How does a binder grip a surface where charged side chains, oily patches and open backbone groups lie side by side? Burying the oily parts pays, but every polar group taken out of water needs a new partner. That is the problem posed by this site on the preprotein translocase subunit SecB from Bifidobacterium.

The target sequence: MTERNLVSQFRQTESSASVKWLGADDDDVRYAMRVNFATSPTNTKSSHTLLLKTTVAFIRYSSVDELDKQSDSAIDAESVFFVEATTAEANAYELVAELWPVIRWAVLTQVNLLGKDMSRWLPVRISATDIVAD

The starting binder, a 117-residue nanobody: QVQLQESGGGLVQAGGSLRLSCAASGSFSRNTILGWYRQAPGKQRELVAVIFFDWFDYADSVKGRFTISRDNAKNTVYLQMDSLRPEDTAVYYCNAKDLQLNGRRYWGQGTQVTVSS

This is the structural model for those sequences.
């Protein structure tokens, strides 16, 4: 059963990543993720278009106690998409969730170019409650 | 905003068991650390146990005696306390740390556990 989409067109306009943790990862290391977004108007003057910037931070930890005490990112990635929404009043949280498969691919591709395979730490699906506006 | 409510505290003899529950008023993000802290009179609040996905850690003083667990369907975290000792007497607080909200912490009001000798 097909649900109505919030996005009629999209394309990536910017992509970047950085690795802050330079040491080796032991088998006990895990990553949590933090997803943030920001929107801005486009230069097309259409109320149906926006720039959607998504930032993903990977937080390295080797115990829950460590993560409870400190949650600085070890790997950051961001992607900017030009988005044409199906309505002028599209909810940005739902746009990120709908585009998540493409955003996830973009993020994983960028961090992979830096020698990091983060696919097991970035879920295939997210919900609006997993996403924070900047 | 998430609200946390503890239950299950009470008076128990040394060697006994209690099970604490902490119910949440809403759903947590997948990136939320849940845990139990305790504060005895005249002491600082201390970590007892934390859980994140399928990983957990305990304070050394409770290892082997306490077990943290979570029921995602009920939005509830539990602390099973076995082989209780008088030094476990404290107010026990439920805590959530939401990594998506920059590590914002939510606390329950606490539940008293008293272990008599």
């Amino acid at each position: 059963m097909t649900e109505r989409n919030l996005v009629s067109q999209f394309r990536q306009t910017e992509s970047s990543a950085s690795v802050k943790w330079l040491g080796a990862d032991d088998d006990d290391v895990r990553y949590a993720m933090r997803v943030n977004f920001a929107t801005s108007p486009t230069n097309t003057k259409s109320s149906h278009t926006l720039l959607l910037k998504t930032t993903v931070a990977f937080i390295r930890y080797s115990s829950v106690d460590e993560l409870d005490k400190q949650s600085d990112s070890a790997i950051d990635a961001e992607s900017v998409f030009f988005v044409e929404a199906t309505t002028a009043e599209a909810n940005a949280y739902e746009l990120v969730a709908e585009l998540w498969p493409v955003i996830r691919w973009a993020v994983l591709t960028q961090v992979n170019l830096l020698g990091k395979d983060m696919s097991r730490w970035l879920p295939v699906r997210i919900s609006a409650t997993d996403i924070v506006a900047d | 905003q998430v609200q946390l409510q503890e239950s299950g505290g009470g008076l128990v003899q040394a060697g006994g068991s209690l099970r604490l529950s902490c119910a949440a008023s809403g759903s947590f993000s997948r990136n939320t650390i849940l845990g139990w802290y305790r504060q005895a009179p005249g002491k600082q609040r201390e970590l007892v146990a934390v859980i994140f996905f399928d990983w957990f850690d305990y304070a050394d003083s409770v290892k082997g005696r306490f077990t943290i667990s979570r029921d995602n369907a009920k939005n509830t975290v539990y602390l099973q306390m076995d082989s209780l000792r008088p030094e476990d007497t404290a107010v026990y607080y439920c805590n959530a740390k939401d990594l998506q909200l920059n590590g914002r912490r939510y606390w329950g009001q606490g539940t008293q556990v008293t272990v008599s000798s």

Numbering runs sequentially along each chain, not by an antibody scheme. Nothing here is measured: the structures are computed, and each mutation's effect is inferred from how a model scores the predicted interface. Each round mutates the best design so far, called the template.

## Round 1: Positions 52, 55 and 97

What do F52Q, W55N and K97R do together?

Prediction: The modelled interface improves greatly, and this becomes the template. In CDR2, Phe52 and Trp55 originally lean on a target patch around Tyr61 and Val64. The nanobody now shifts, with Gln52 and Asn55 hydrogen bonding to the target backbone at Met33 and Trp121, respectively. In CDR3, Arg97 keeps lysine's bond to the backbone of target Leu67 but loses Asp68. Pairing amides with backbone groups plausibly helps, though no single mutation can take the credit.

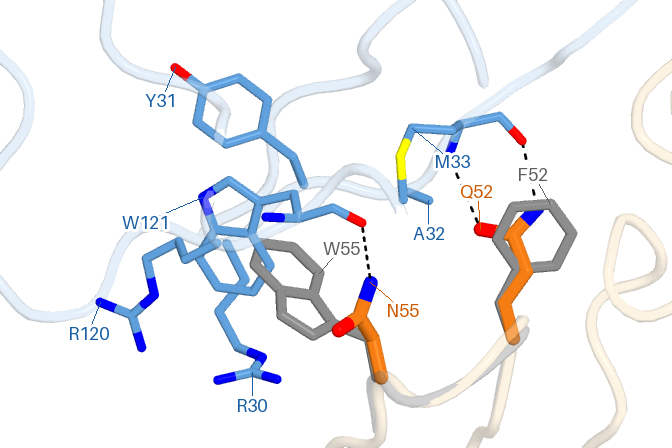
W55N and F52Q near target Met33 and Trp121, with the old binder laid onto the new pose: old side chains gray, new ones orange, target residues blue. Throughout, dashed lines are the polar contacts of just the one model drawn; some don't hold up in repeat predictions, and the text doesn't count them.

## Round 2: Position 99

Does L99I, which moves a branch point in CDR3, matter?

Prediction: The variant is inferior by the score. Isoleucine keeps leucine's contact with target Arg34 and adds Ile59, but neighboring binder Gln100 loses its hydrogen bond to target Asn36. Branching nearer the backbone may disturb the loop.

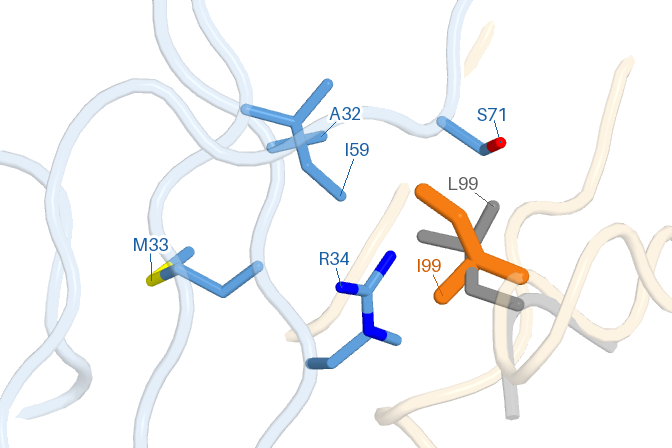
L99I beside target Arg34 and Ile59.

## Round 3: Positions 28, 100 and 103

How do F28I, Q100L and G103N fare?

Prediction: This is expected to be a stronger binder, and all three carry forward. Gln100's hydrogen bonds to target Asn36 and Asp134 give way to a leucine lying against Arg34, Asn36 and Val132. Even polar residues offer carbon surfaces, which may suit leucine. Binder Asn103 grazes target Ser71, and position 28 has no lasting contact before or after. Their separate contributions are unresolved.

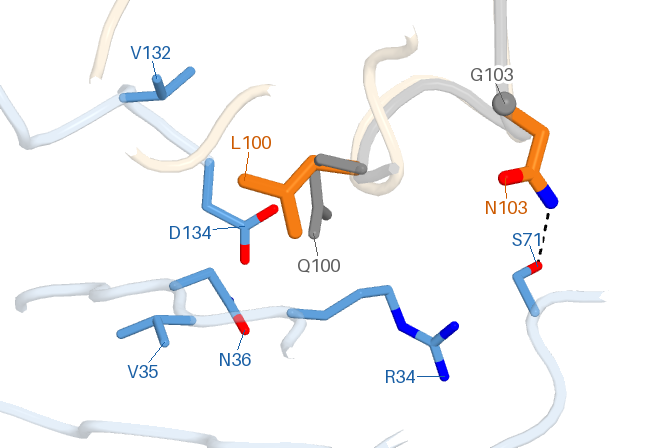
Q100L and G103N with target Arg34, Asn36, Ser71 and Val132.

## Round 4: Positions 57, 59 and 99

What follows from D57Y, A59L and L99K?

Prediction: The modelled interface deteriorates. Tyr57 touches target Arg30 and Tyr61 without aspartate's salt bridge and hydrogen bond to them, and position 59 loses its faint contact with target Val64. In a shifted pose, Lys99 trades target Arg34 and Ile59 for hydrogen bonds with Asn36 and Val132. The gains apparently fail to cover the losses.

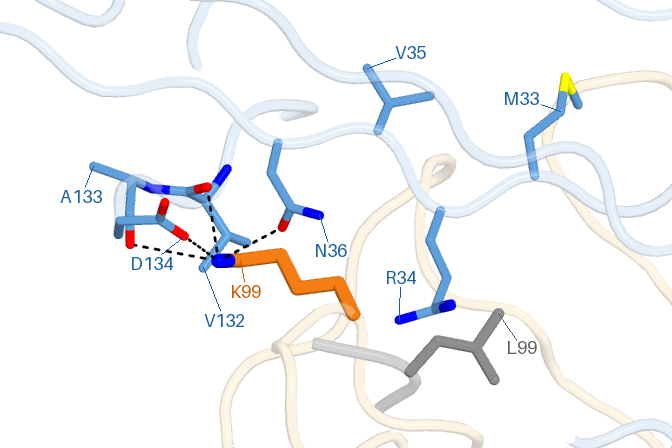
L99K near target Arg34, Asn36 and Val132.

## Round 5: Position 52

What happens with Q52V alone?

Prediction: The nanobody is far less likely to bind, by the model. Gln52 rests against target Met33 and hydrogen bonds to its backbone, a bond valine's short, nonpolar side chain cannot make. That loss is a likely cause, although the model cannot place the variant reliably.

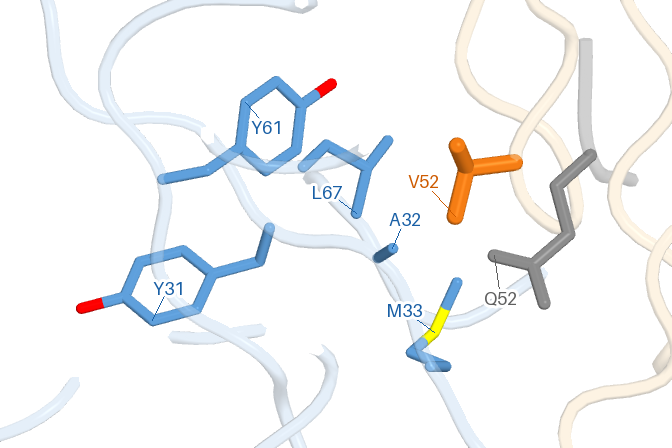
Q52V laid onto the template's pose, near target Ala32 and Met33.

## Round 6: Position 53

And F53N, one residue along?

Prediction: A much weaker binder is expected. Phe53 covers a nonpolar target patch of Met33, Val35 and Pro123. With asparagine, no dependable pose emerges, suggesting that a small amide is a poor substitute for the ring.

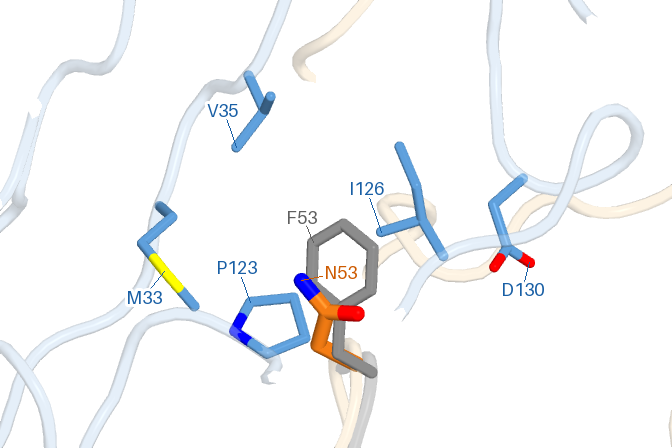
F53N laid onto the template's pose, by target Met33, Val35 and Pro123.

## Round 7: Position 58

How does Y58I compare with the template?

Prediction: It is inferior by the score. Either residue only brushes target Val64, so the direct contacts do not explain the result. Next door, binder Asp57 settles against target Arg30 instead of Tyr61, hinting at an indirect effect.

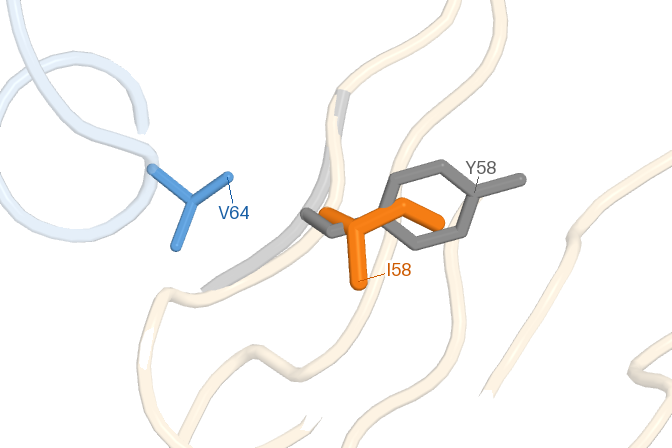
Y58I beside target Val64.

## Round 8: Positions 30, 52 and 53

What comes of combining R30M, Q52L and F53Y?

Prediction: Binding is far less likely, by the model. The mutations remove binder Arg30's salt bridge to target Asp130, take away the amide that bonds to target Met33, and add a hydroxyl to a ring facing nonpolar residues. No trustworthy pose results. Round 5 makes Q52L a suspect, but this round cannot separate the three.

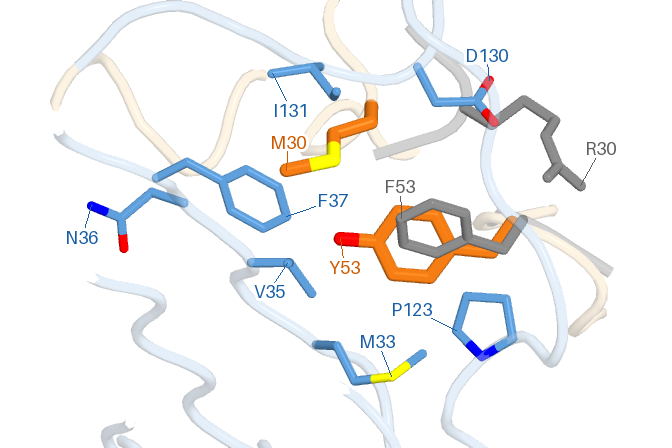
F53Y and R30M laid onto the template's pose, near target Met33, Pro123 and Asp130.

## Round 9: Position 100

Does the isomer swap L100I make a difference?

Prediction: The modelled interface is essentially unchanged, and the template keeps leucine. Both side chains meet target Arg34, Asn36 and Val132, so this spot seems less sensitive to branching than position 99.

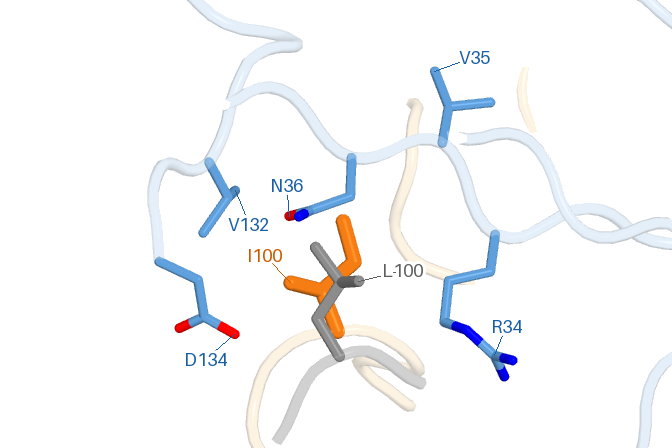
L100I against target Arg34, Asn36 and Val132.

## Round 10: Positions 31, 97 and 99

Where do N31I, R97S and L99D lead?

Prediction: The modelled interface deteriorates sharply. The pose shifts, and Ile31 touches target Val35 and Phe37 but lacks asparagine's bond to the Val35 backbone. Ser97 loses arginine's bonds to the target backbone at Leu67 and Gln70. Asp99 stays against target Arg34 but leaves Ile59. Giving up backbone anchors in two loops may be the main cost.

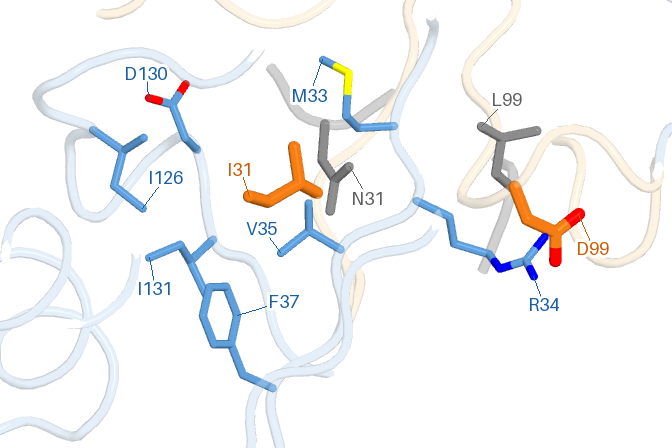
N31I and L99D with target Arg34, Val35 and Phe37.

## Round 11: Position 57

What is the effect of D57V?

Prediction: The variant is far inferior by the score. Valine still touches target Tyr61 and Val64, but cannot form the salt bridge to target Arg30 or the hydrogen bond to Tyr61. Tyrosine also forfeits these in round 4, so the carboxylate appears to matter more than filling the space.

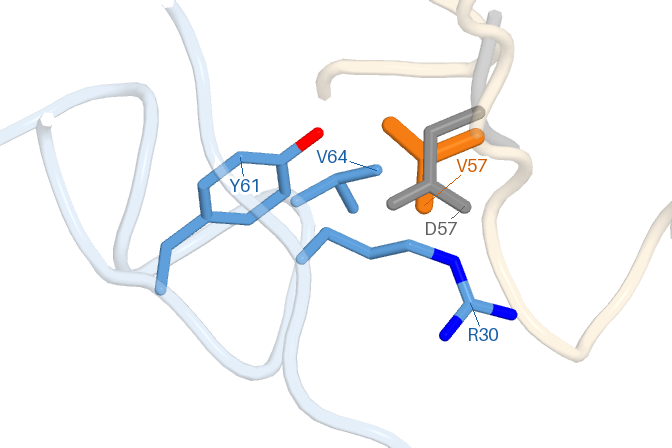
D57V among target Arg30, Tyr61 and Val64.

## Round 12: Positions 58, 99 and 103

How does the design respond to Y58E, L99F and N103T?

Prediction: It is expected to be a much weaker binder. Phe99 keeps leucine's partners and also reaches target Ala32, Leu67 and Ser71, while positions 58 and 103 remain marginal. Binder Asp57 and Leu100 lose their close fit with target Tyr61 and Asn36, respectively. The ring may displace its neighbors, but the contacts give no clear explanation.

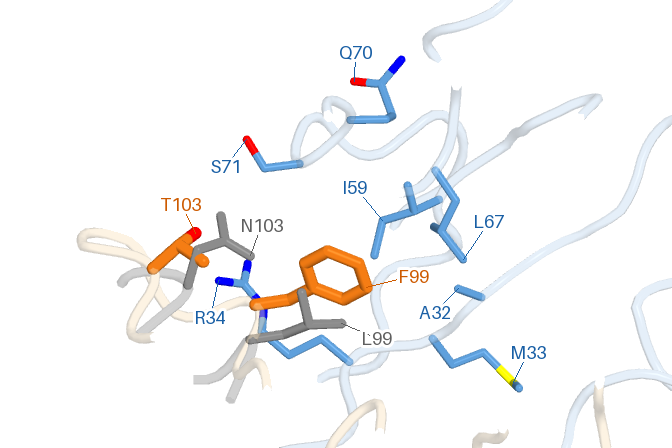
L99F and N103T near target Arg34, Ile59, Leu67 and Ser71.

## Round 13: Position 30

What does R30M do by itself?

Prediction: The nanobody is more likely to bind, by the model, and becomes the template. In CDR1, binder Arg30 pairs with target Asp130. Methionine instead nestles among target Met33, Val35, Phe37, Trp100, Pro123 and Ile126, holding Asp130 through a backbone-to-backbone hydrogen bond. Filling this hydrophobic pocket seems worth more than the salt bridge. It also points to Q52L, F53Y or both as the trouble in round 8.

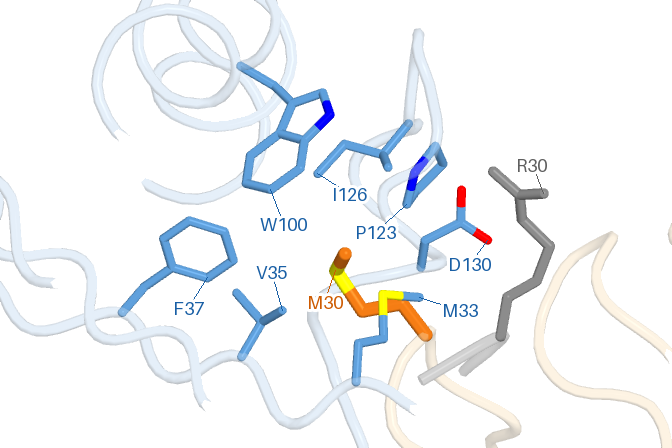
R30M with target Met33, Phe37, Trp100, Ile126 and Asp130.

## Round 14: Positions 53, 97 and 100

What about F53E, R97K and L100I?

Prediction: The variant is far inferior by the score. The model finds no convincing placement for it. In the template, Phe53 lies against target Met33, Pro123, Ile126 and Asp130, an unwelcoming setting for a negative charge. Since L100I alone is neutral in round 9, F53E is the likeliest cause, though lysine may also miss Arg97's bonds to the target backbone.

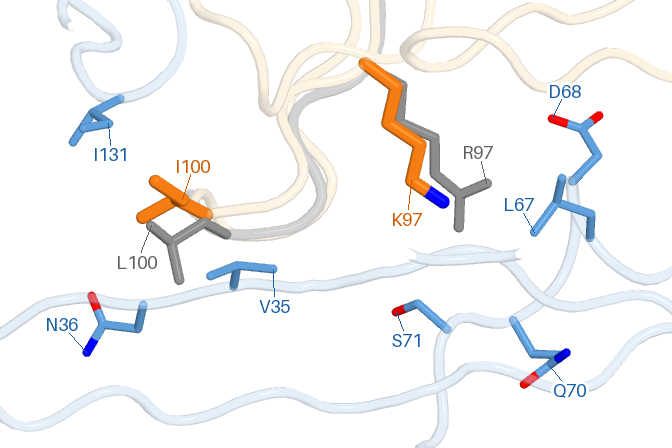
L100I and R97K laid onto the template's pose, near target Asn36, Leu67 and Gln70.

## Round 15: Position 58

How does Y58Q fare?

Prediction: It is about as likely to bind, by the model, so tyrosine stays. Glutamine skims target Val64 just as tyrosine does. The ring seems dispensable, and the setback in round 7 may reflect isoleucine's shape.

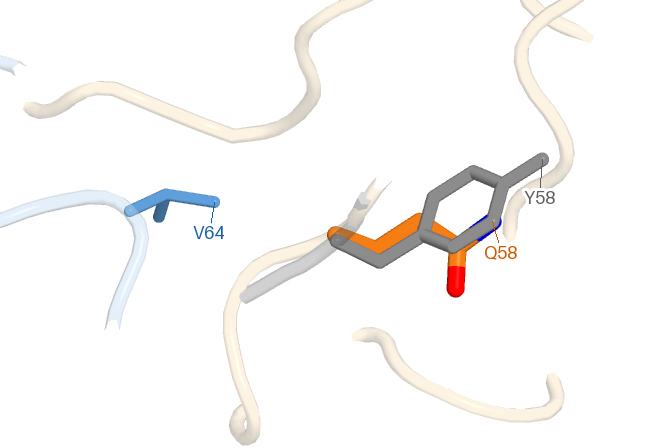
Y58Q beside target Val64.

## What this target wants

The best design comes from round 13 and carries F28I, R30M, F52Q, W55N, K97R, Q100L and G103N. Its interface is confidently modelled, and it is expected to be a far stronger binder than the start.

Its sequence: QVQLQESGGGLVQAGGSLRLSCAASGSISMNTILGWYRQAPGKQRELVAVIQFDNFDYADSVKGRFTISRDNAKNTVYLQMDSLRPEDTAVYYCNARDLLLNNRRYWGQGTQVTVSS

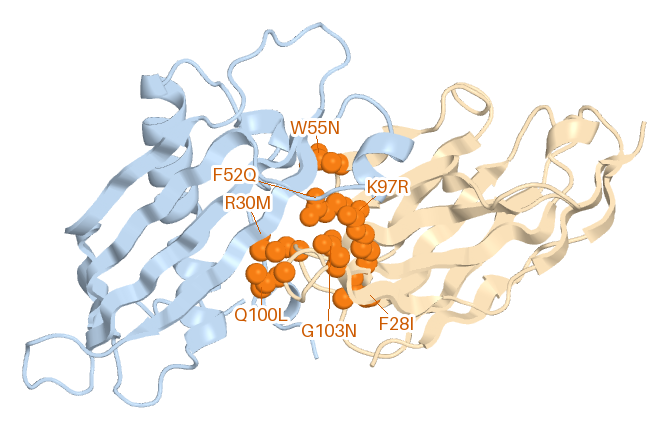
The final complex, with the target pale blue, the binder pale orange and side chains that differ from the start as orange spheres.

The predictions favor nonpolar side chains at the target's patch around Met33, Pro123 and Ile126: a flexible methionine at binder position 30 and phenylalanine at 53. Beside target Arg34, they favor leucine at binder position 99 and either leucine or isoleucine at 100.

Around these, they favor well-matched polar groups. Binder Gln52 bonds to the backbone of target Met33, and binder Asp57 pairs with target Arg30 and Tyr61. Binder Asn31 and Arg97 also hold the target backbone, though neither is tested alone. Binder Tyr37 and Arg105, never mutated, engage target Asp68.

The predictions disfavor polar or charged replacements for binder Phe53, nonpolar ones for Gln52 or Asp57, and isoleucine at 58 or 99. Extra contact alone is a poor guide: the favored side chains match the chemistry facing them while leaving their neighbors' key bonds in place.